Biochemist: The target, a putative sterol carrier protein, is MYEPFSEAWAKAYCEALNANEAYRQAAATWEGAIVLAVEADPALGLEEKRGIYLDLHHGQCRGARQASPEDFEQAPYVITADARTWKELTEGVMDPVSALMRGKLKLEKGDMAALAGYMMAALELTNTARQVPTLYPEGL

The starting minibinder is SNHGYTDEMVYKAAKRIVELALDNGDEEEAKELIEEYSEMAGYDLEPLYKVMDEAIKEYYARR

Folding the sequences together gives this model.
């Protein structure tokens, strides 16, 4: 089991993405690293915003790590949500298109018009995250 | 538009949006989401309405 949004979690997720043919096909033309971030929630023991940096390129994850402050500043895309939203997305209860439209997923940095054509890739990204064994905080 | 995706990718996304809304039993939401998607993508609404109508027909034909 991995702690969510940890270094080990990021690397496991990156490996799972590279094994997902549906993601590879849906994201075949995508260019741009993405930071995925969970908002701070002290009640859940998340004292600070935490992110992972995914070097996504043409349907491949070329590397992943826990995001540094520099990664938040320099990545072309930063997408943030609270912990419950991330859990619901990975469980398939919530779809990422609806989440973006309703403000549950926030595109804090990046070009929404460029992202909008890759919604099938977004679905496979969240489907793949479910495959990573994750230990969620109690109370979710 | 030239954001690295094709019309076919947009049409697939639109069909998926409609299917998800109908799985939740909300045809009005399907139309609202297509309109929001058109704005997000900067894509003309008329062809997306046609994709929506086709997706609705296909959805109920499978039931």

Where do they meet?

Structural biologist: Two binder helices and an N-terminal loop cover a largely helical, methionine-rich patch that includes the target's Val97, Met101 and Ala113 through Met120, flanked by Asp95 and Arg102. All structures and binding changes here are computed, not measured.

Biochemist: Is binding worse or better with glutamate in place of the binder's Asn24?

Structural biologist: Better, by prediction. This first-helix asparagine has no stable contact, whereas glutamate just reaches the target's Arg102, so charge attraction may help. This mutant becomes the parent, the best design so far and the basis for further mutation.

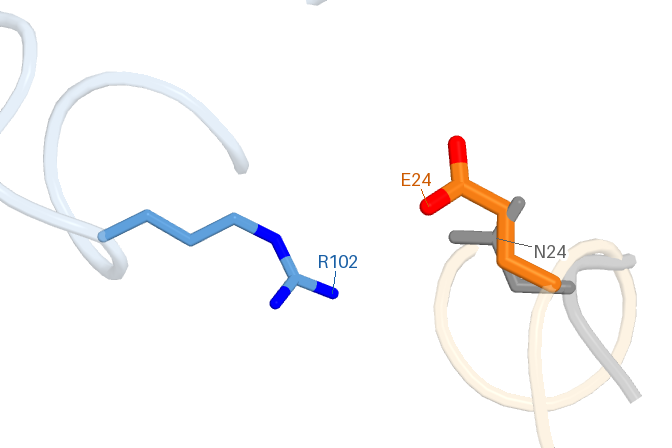
Glutamate in place of Asn24 near Arg102, with the old side chain superposed in gray, the new one orange and target residues blue. Throughout, dashed lines are the polar contacts of just the one model drawn; the description keeps to bonds found in a majority of the models.

Biochemist: How would you categorise aspartate in place of Glu29, on the second helix?

Structural biologist: Affinity-neutral in the model. Neither acid holds a steady target contact in this comparison, so Glu29 stays.

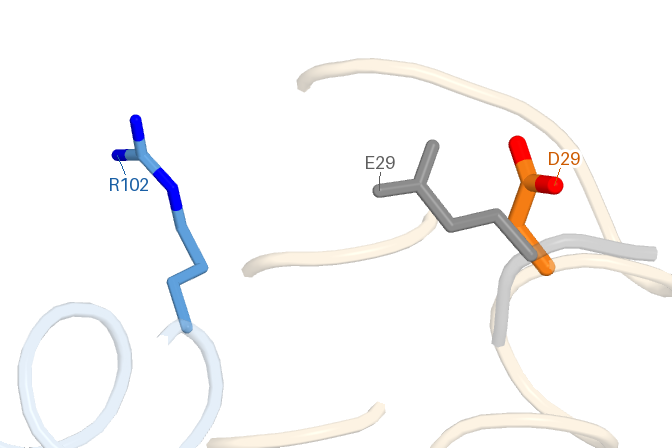
Aspartate in place of Glu29, with the target's Arg102.

Biochemist: I only want mutants that improve binding. Does tryptophan in place of Tyr37 qualify?

Structural biologist: No, predicted binding drops sharply. From the second helix, tyrosine hydrogen-bonds to the backbone of the target's Ala116 and rests against that residue and Met119. The mutant has no reliable pose, suggesting that tyrosine's particular shape and hydroxyl matter.

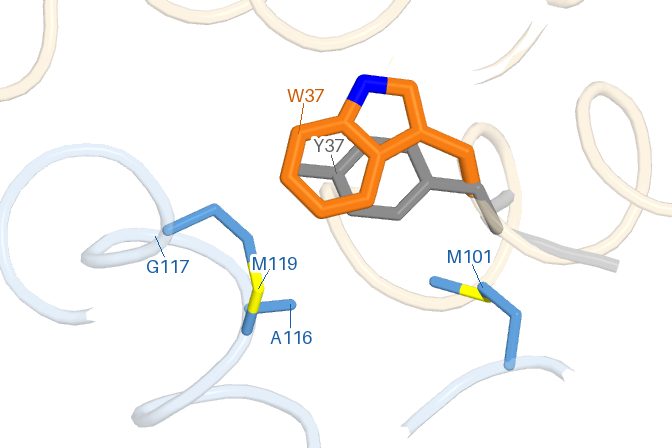
Tryptophan in place of Tyr37, with the target's Met101, Ala116, Gly117 and Met119.

Biochemist: Does tryptophan in place of Arg16 weaken or strengthen the grip?

Structural biologist: It greatly weakens the predicted grip. This first-helix arginine forms a salt bridge with the target's Asp95 and lies along Met120 and Leu123. The mutant cannot be placed confidently; perhaps the broad indole cannot fit while also satisfying Asp95.

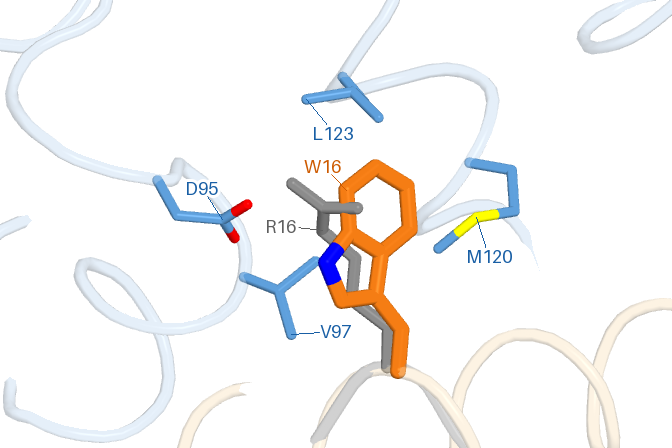
Tryptophan in place of Arg16, overlaid on the parent's pose, with the target's Asp95, Val97, Met120 and Leu123.

Biochemist: Should I expect leucine in place of Met9, on the first helix, to boost binding?

Structural biologist: No, expect a decline. Leucine keeps methionine's contact with the target's Tyr118 and adds Ala26. Elsewhere, the binder's Tyr5 trades a hydrogen bond to the target's Ala113 backbone for one to Tyr118, and the binder's Ala13 loses the target's Met119. The branched side chain may shift how the helix sits.

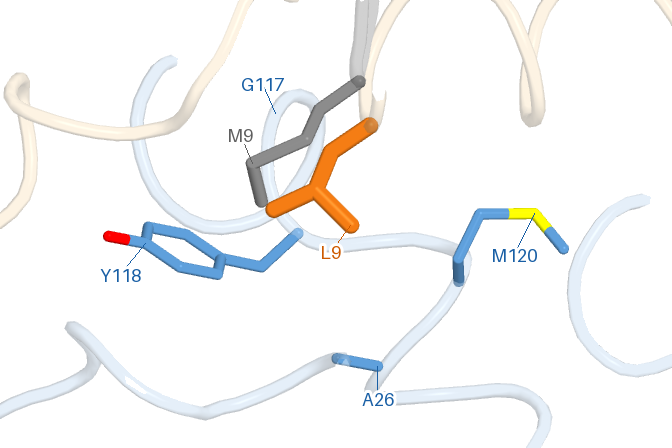
Leucine in place of Met9, with the target's Ala26, Gly117, Tyr118 and Met120.

Biochemist: Which binds more tightly, the parent or the mutant with methionine in place of Ala41?

Structural biologist: The parent, by a wide predicted margin. This second-helix alanine only grazes the target's Ala113 and Ala116. Methionine yields no dependable pose, probably for lack of room.

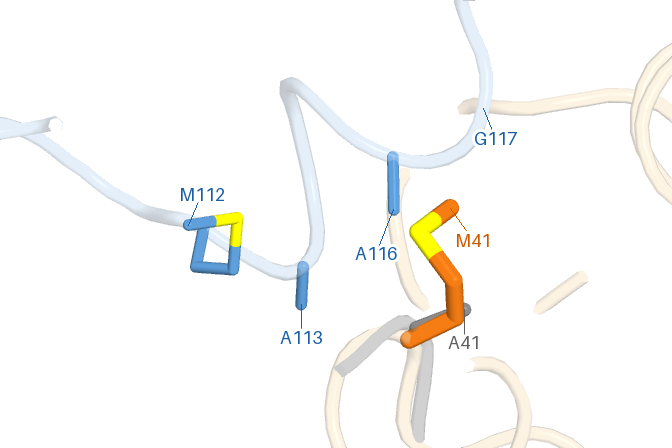
Methionine in place of Ala41, overlaid on the parent's pose, with the target's Met112, Ala113, Ala116 and Gly117.

Biochemist: Is binding worse or better with glycine in place of Ala13?

Structural biologist: Worse, the model says. Alanine's methyl sits against the target's Met119, which glycine hardly reaches. Glycine may also loosen the first helix.

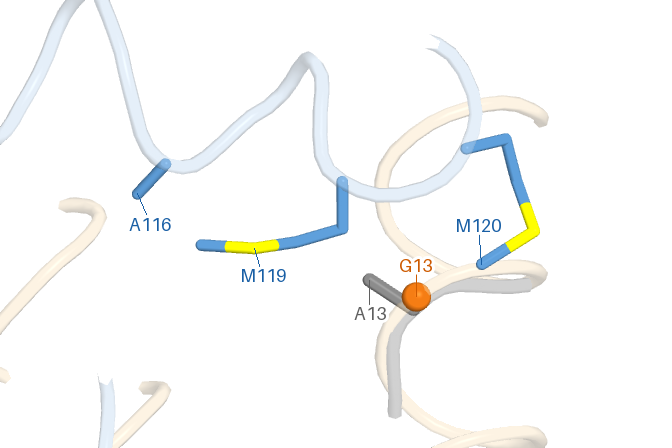
Glycine in place of Ala13, with the target's Ala116, Met119 and Met120.

Biochemist: How would you classify alanine in place of Met9?

Structural biologist: As predicted to be affinity-neutral. Alanine gives up the target's Tyr118 and brushes Gly117 and Met120. The binder's Tyr5 loses its Ala113 hydrogen bond and Ala114 contact, and its Arg16 loses Met120. Meanwhile its Asn2 gains contact with the target's Trp30 and hydrogen bonds to Tyr77 and the Glu31 backbone. These changes may cancel. Met9 stays.

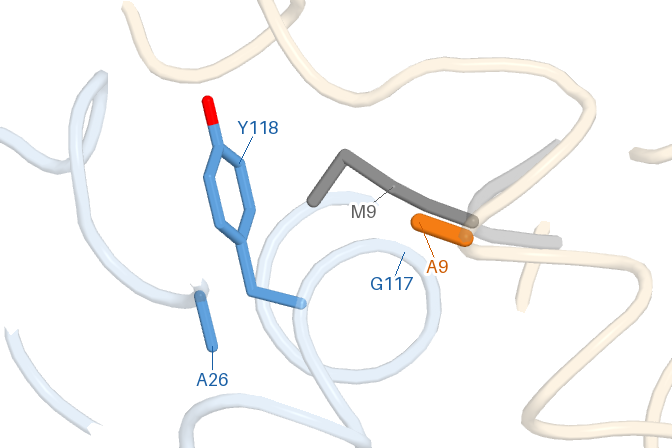
Alanine in place of Met9, with the target's Ala26, Gly117 and Tyr118.

Biochemist: Does lysine in place of Arg16 qualify as an improvement?

Structural biologist: No, computed binding goes down. Lysine still lies against the target's Met120 and Leu123 but loses the Asp95 salt bridge, so positive charge alone seems insufficient.

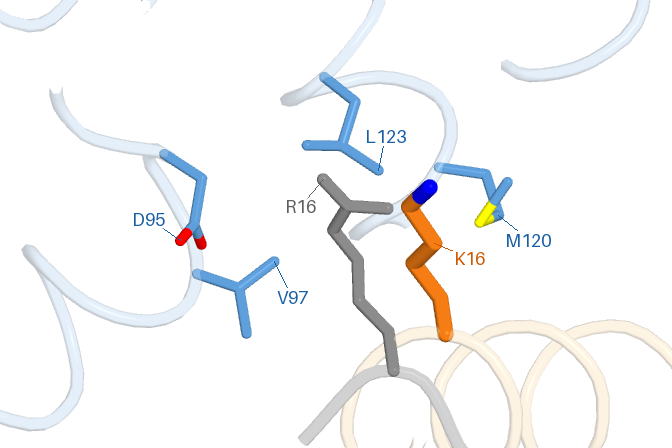
Lysine in place of Arg16, with the target's Asp95, Val97, Met120 and Leu123.

Biochemist: Does tyrosine in place of Arg16 weaken or strengthen the hold?

Structural biologist: It strengthens the modelled hold. Tyrosine replaces the salt bridge with a hydrogen bond to the target's Asp95, keeps Met120 and Leu123, and adds packing against Asp95 and Val97. A single ring with a hydroxyl apparently serves both the greasy surface and the acid. This mutant is now the parent.

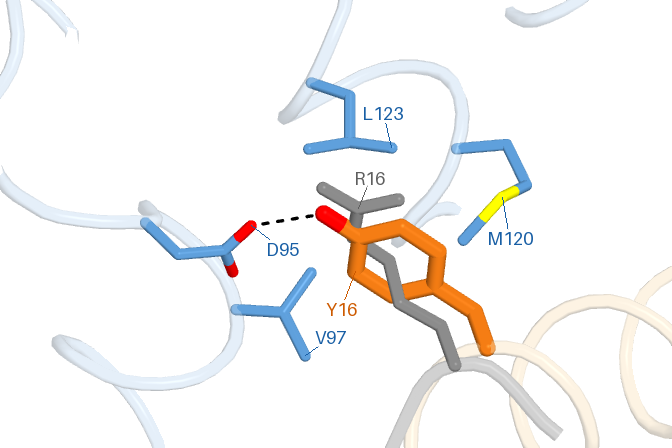
Tyrosine in place of Arg16, with the target's Asp95, Val97, Met120 and Leu123.

Biochemist: Should I expect a boost from glutamate in place of Met9?

Structural biologist: No, a decline is predicted. Glutamate loses the target's Tyr118 and only skims Gly117 and Met120. Alanine loses that contact too without a net penalty, so the cost may come from putting charge beside a nonpolar surface.

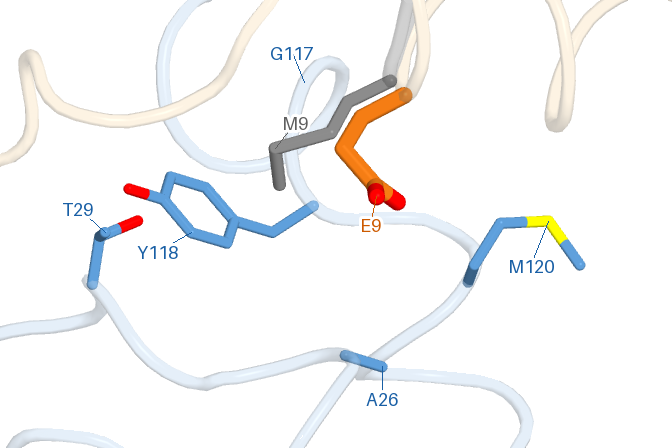
Glutamate in place of Met9, with the target's Ala26, Thr29, Gly117, Tyr118 and Met120.

Biochemist: Which binds more tightly, the parent or the mutant with alanine in place of Glu36?

Structural biologist: The mutant, in the prediction. This second-helix glutamate leans on the target's Met101, which alanine scarcely touches. The binder's Ala13 gains the target's Met120 and its Leu20 gains Ser98, though Tyr5 loses its hydrogen bond to the Ala113 backbone. Removing a charge beside methionine may let the helices settle better. Ala36 joins the parent.

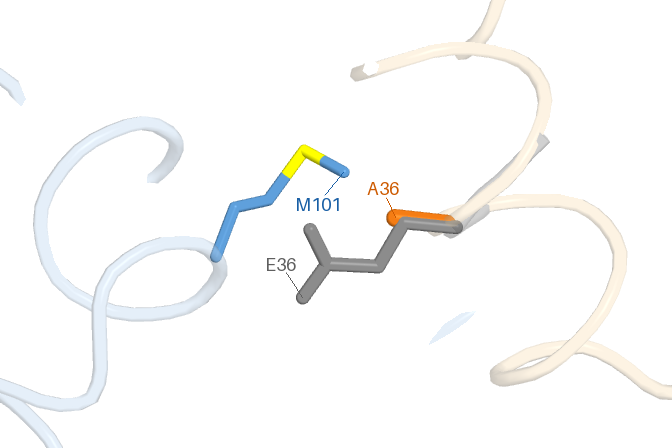
Alanine in place of Glu36, with the target's Met101.

Biochemist: Is binding worse or better with serine in place of Ala41?

Structural biologist: Predicted to be worse. Both residues lightly touch the target's Ala113 and Ala116, so the contacts don't explain it. A hydroxyl may be unwelcome in this snug, nonpolar spot.

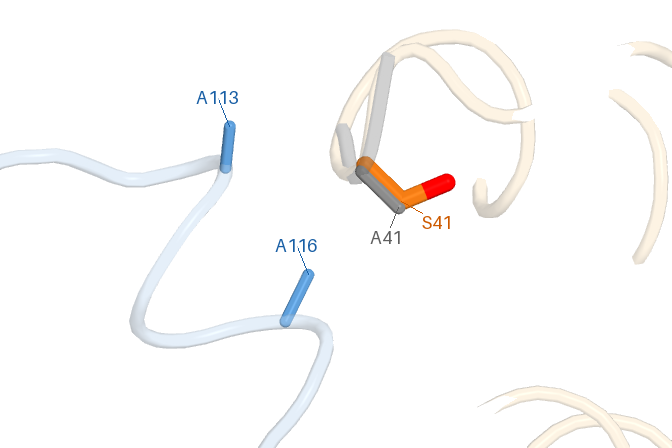
Serine in place of Ala41, with the target's Ala113 and Ala116.

Biochemist: On this parent, how would you categorise aspartate in place of Glu29?

Structural biologist: Again affinity-neutral by prediction. Here Glu29 does form a salt bridge with the target's Arg102, and the shorter aspartate loses it. That bridge seems to contribute little, but the parent stays as it is.

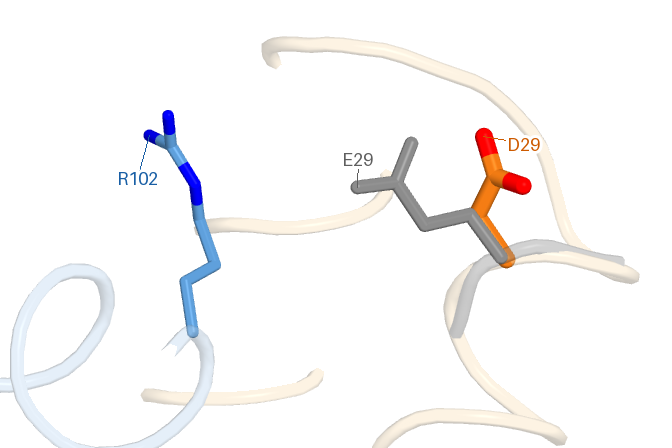
Aspartate in place of Glu29, with the target's Arg102.

Biochemist: Would glutamate in place of Ala41 make the cut?

Structural biologist: No, predicted binding falls steeply, with no trustworthy pose. Where alanine just meets the target's Ala113 and Ala116, glutamate presumably forces in both bulk and charge.

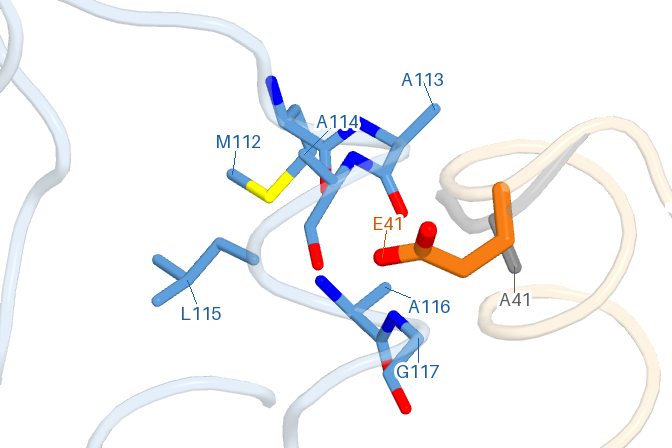
Glutamate in place of Ala41, overlaid on the parent's pose, with the target's Met112 through Gly117.

Biochemist: Does methionine in place of Tyr37 loosen or tighten the grip?

Structural biologist: It loosens the computed grip severely, leaving the pose uncertain. Methionine could supply nonpolar contact with the target's Met119, but not tyrosine's hydrogen bond to the Ala116 backbone. Taken with tryptophan, this suggests that hydrophobicity alone is not enough here.

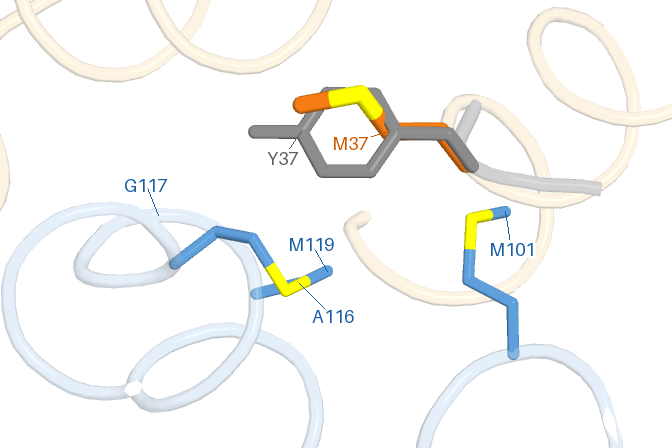
Methionine in place of Tyr37, overlaid on the parent's pose, with the target's Met101, Ala116, Gly117 and Met119.

Biochemist: Should I expect tryptophan in place of Tyr5, in the loop, to boost binding?

Structural biologist: No, expect essentially no change. Both rings cover the target's Ala114, Gly117 and Tyr118. Tryptophan adds a hydrogen bond to the Ala113 backbone, perhaps offset by the binder's Ala13 losing Met120 and its Leu20 losing Ser98. Tyr5 stays.

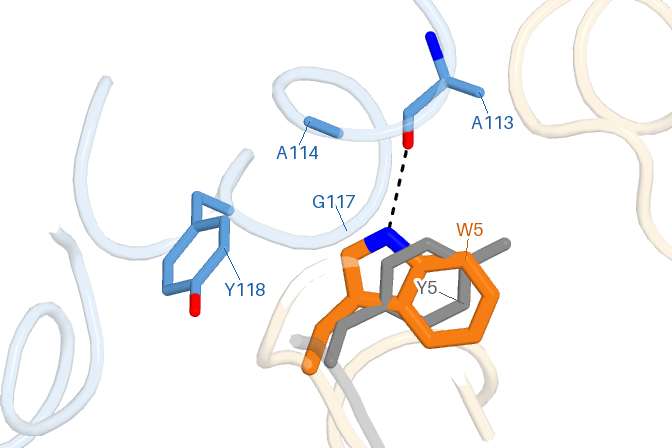
Tryptophan in place of Tyr5, with the target's Ala113, Ala114, Gly117 and Tyr118.

Biochemist: Which design comes out best overall?

Structural biologist: The one carrying Tyr16, Glu24 and Ala36: SNHGYTDEMVYKAAKYIVELALDEGDEEEAKELIEAYSEMAGYDLEPLYKVMDEAIKEYYARR

It is predicted to bind far better than the start, with a confidently modelled interface in which Glu24 and Glu29 both form salt bridges with the target's Arg102.

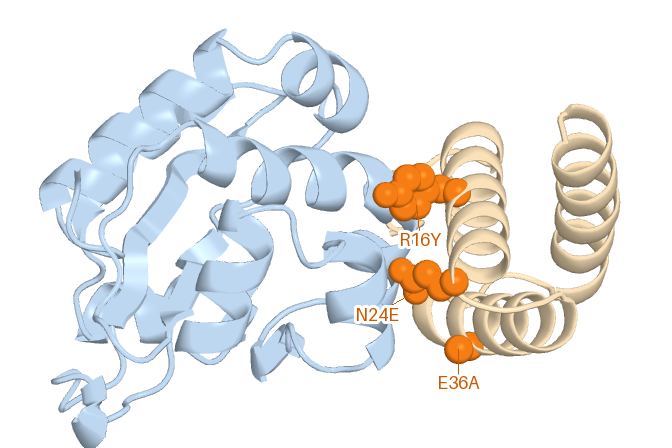
The final complex, with the target pale blue, the binder pale orange and side chains that differ from the start as orange spheres.

Biochemist: So what does this target want from a binder?

Structural biologist: The predictions favor a close nonpolar fit anchored by two binder tyrosines: Tyr37, bonding to the target's Ala116 backbone, and Tyr16, bridging Asp95 and the hydrophobic surface beside it. The binder's Ile17, Leu20, Leu33 and Met40 cover the region around the target's Val97 and Met101, though none is varied here.

The models also favor alanine at binder positions 13, 36 and 41, and glutamate at 24, facing the target's Arg102. Position 5 accepts tyrosine or tryptophan, 9 methionine or alanine, and 29 either acid.

They disfavor bulk or polarity at 41, glycine at 13, leucine or glutamate at 9, lysine or tryptophan at 16, and tryptophan or methionine at 37.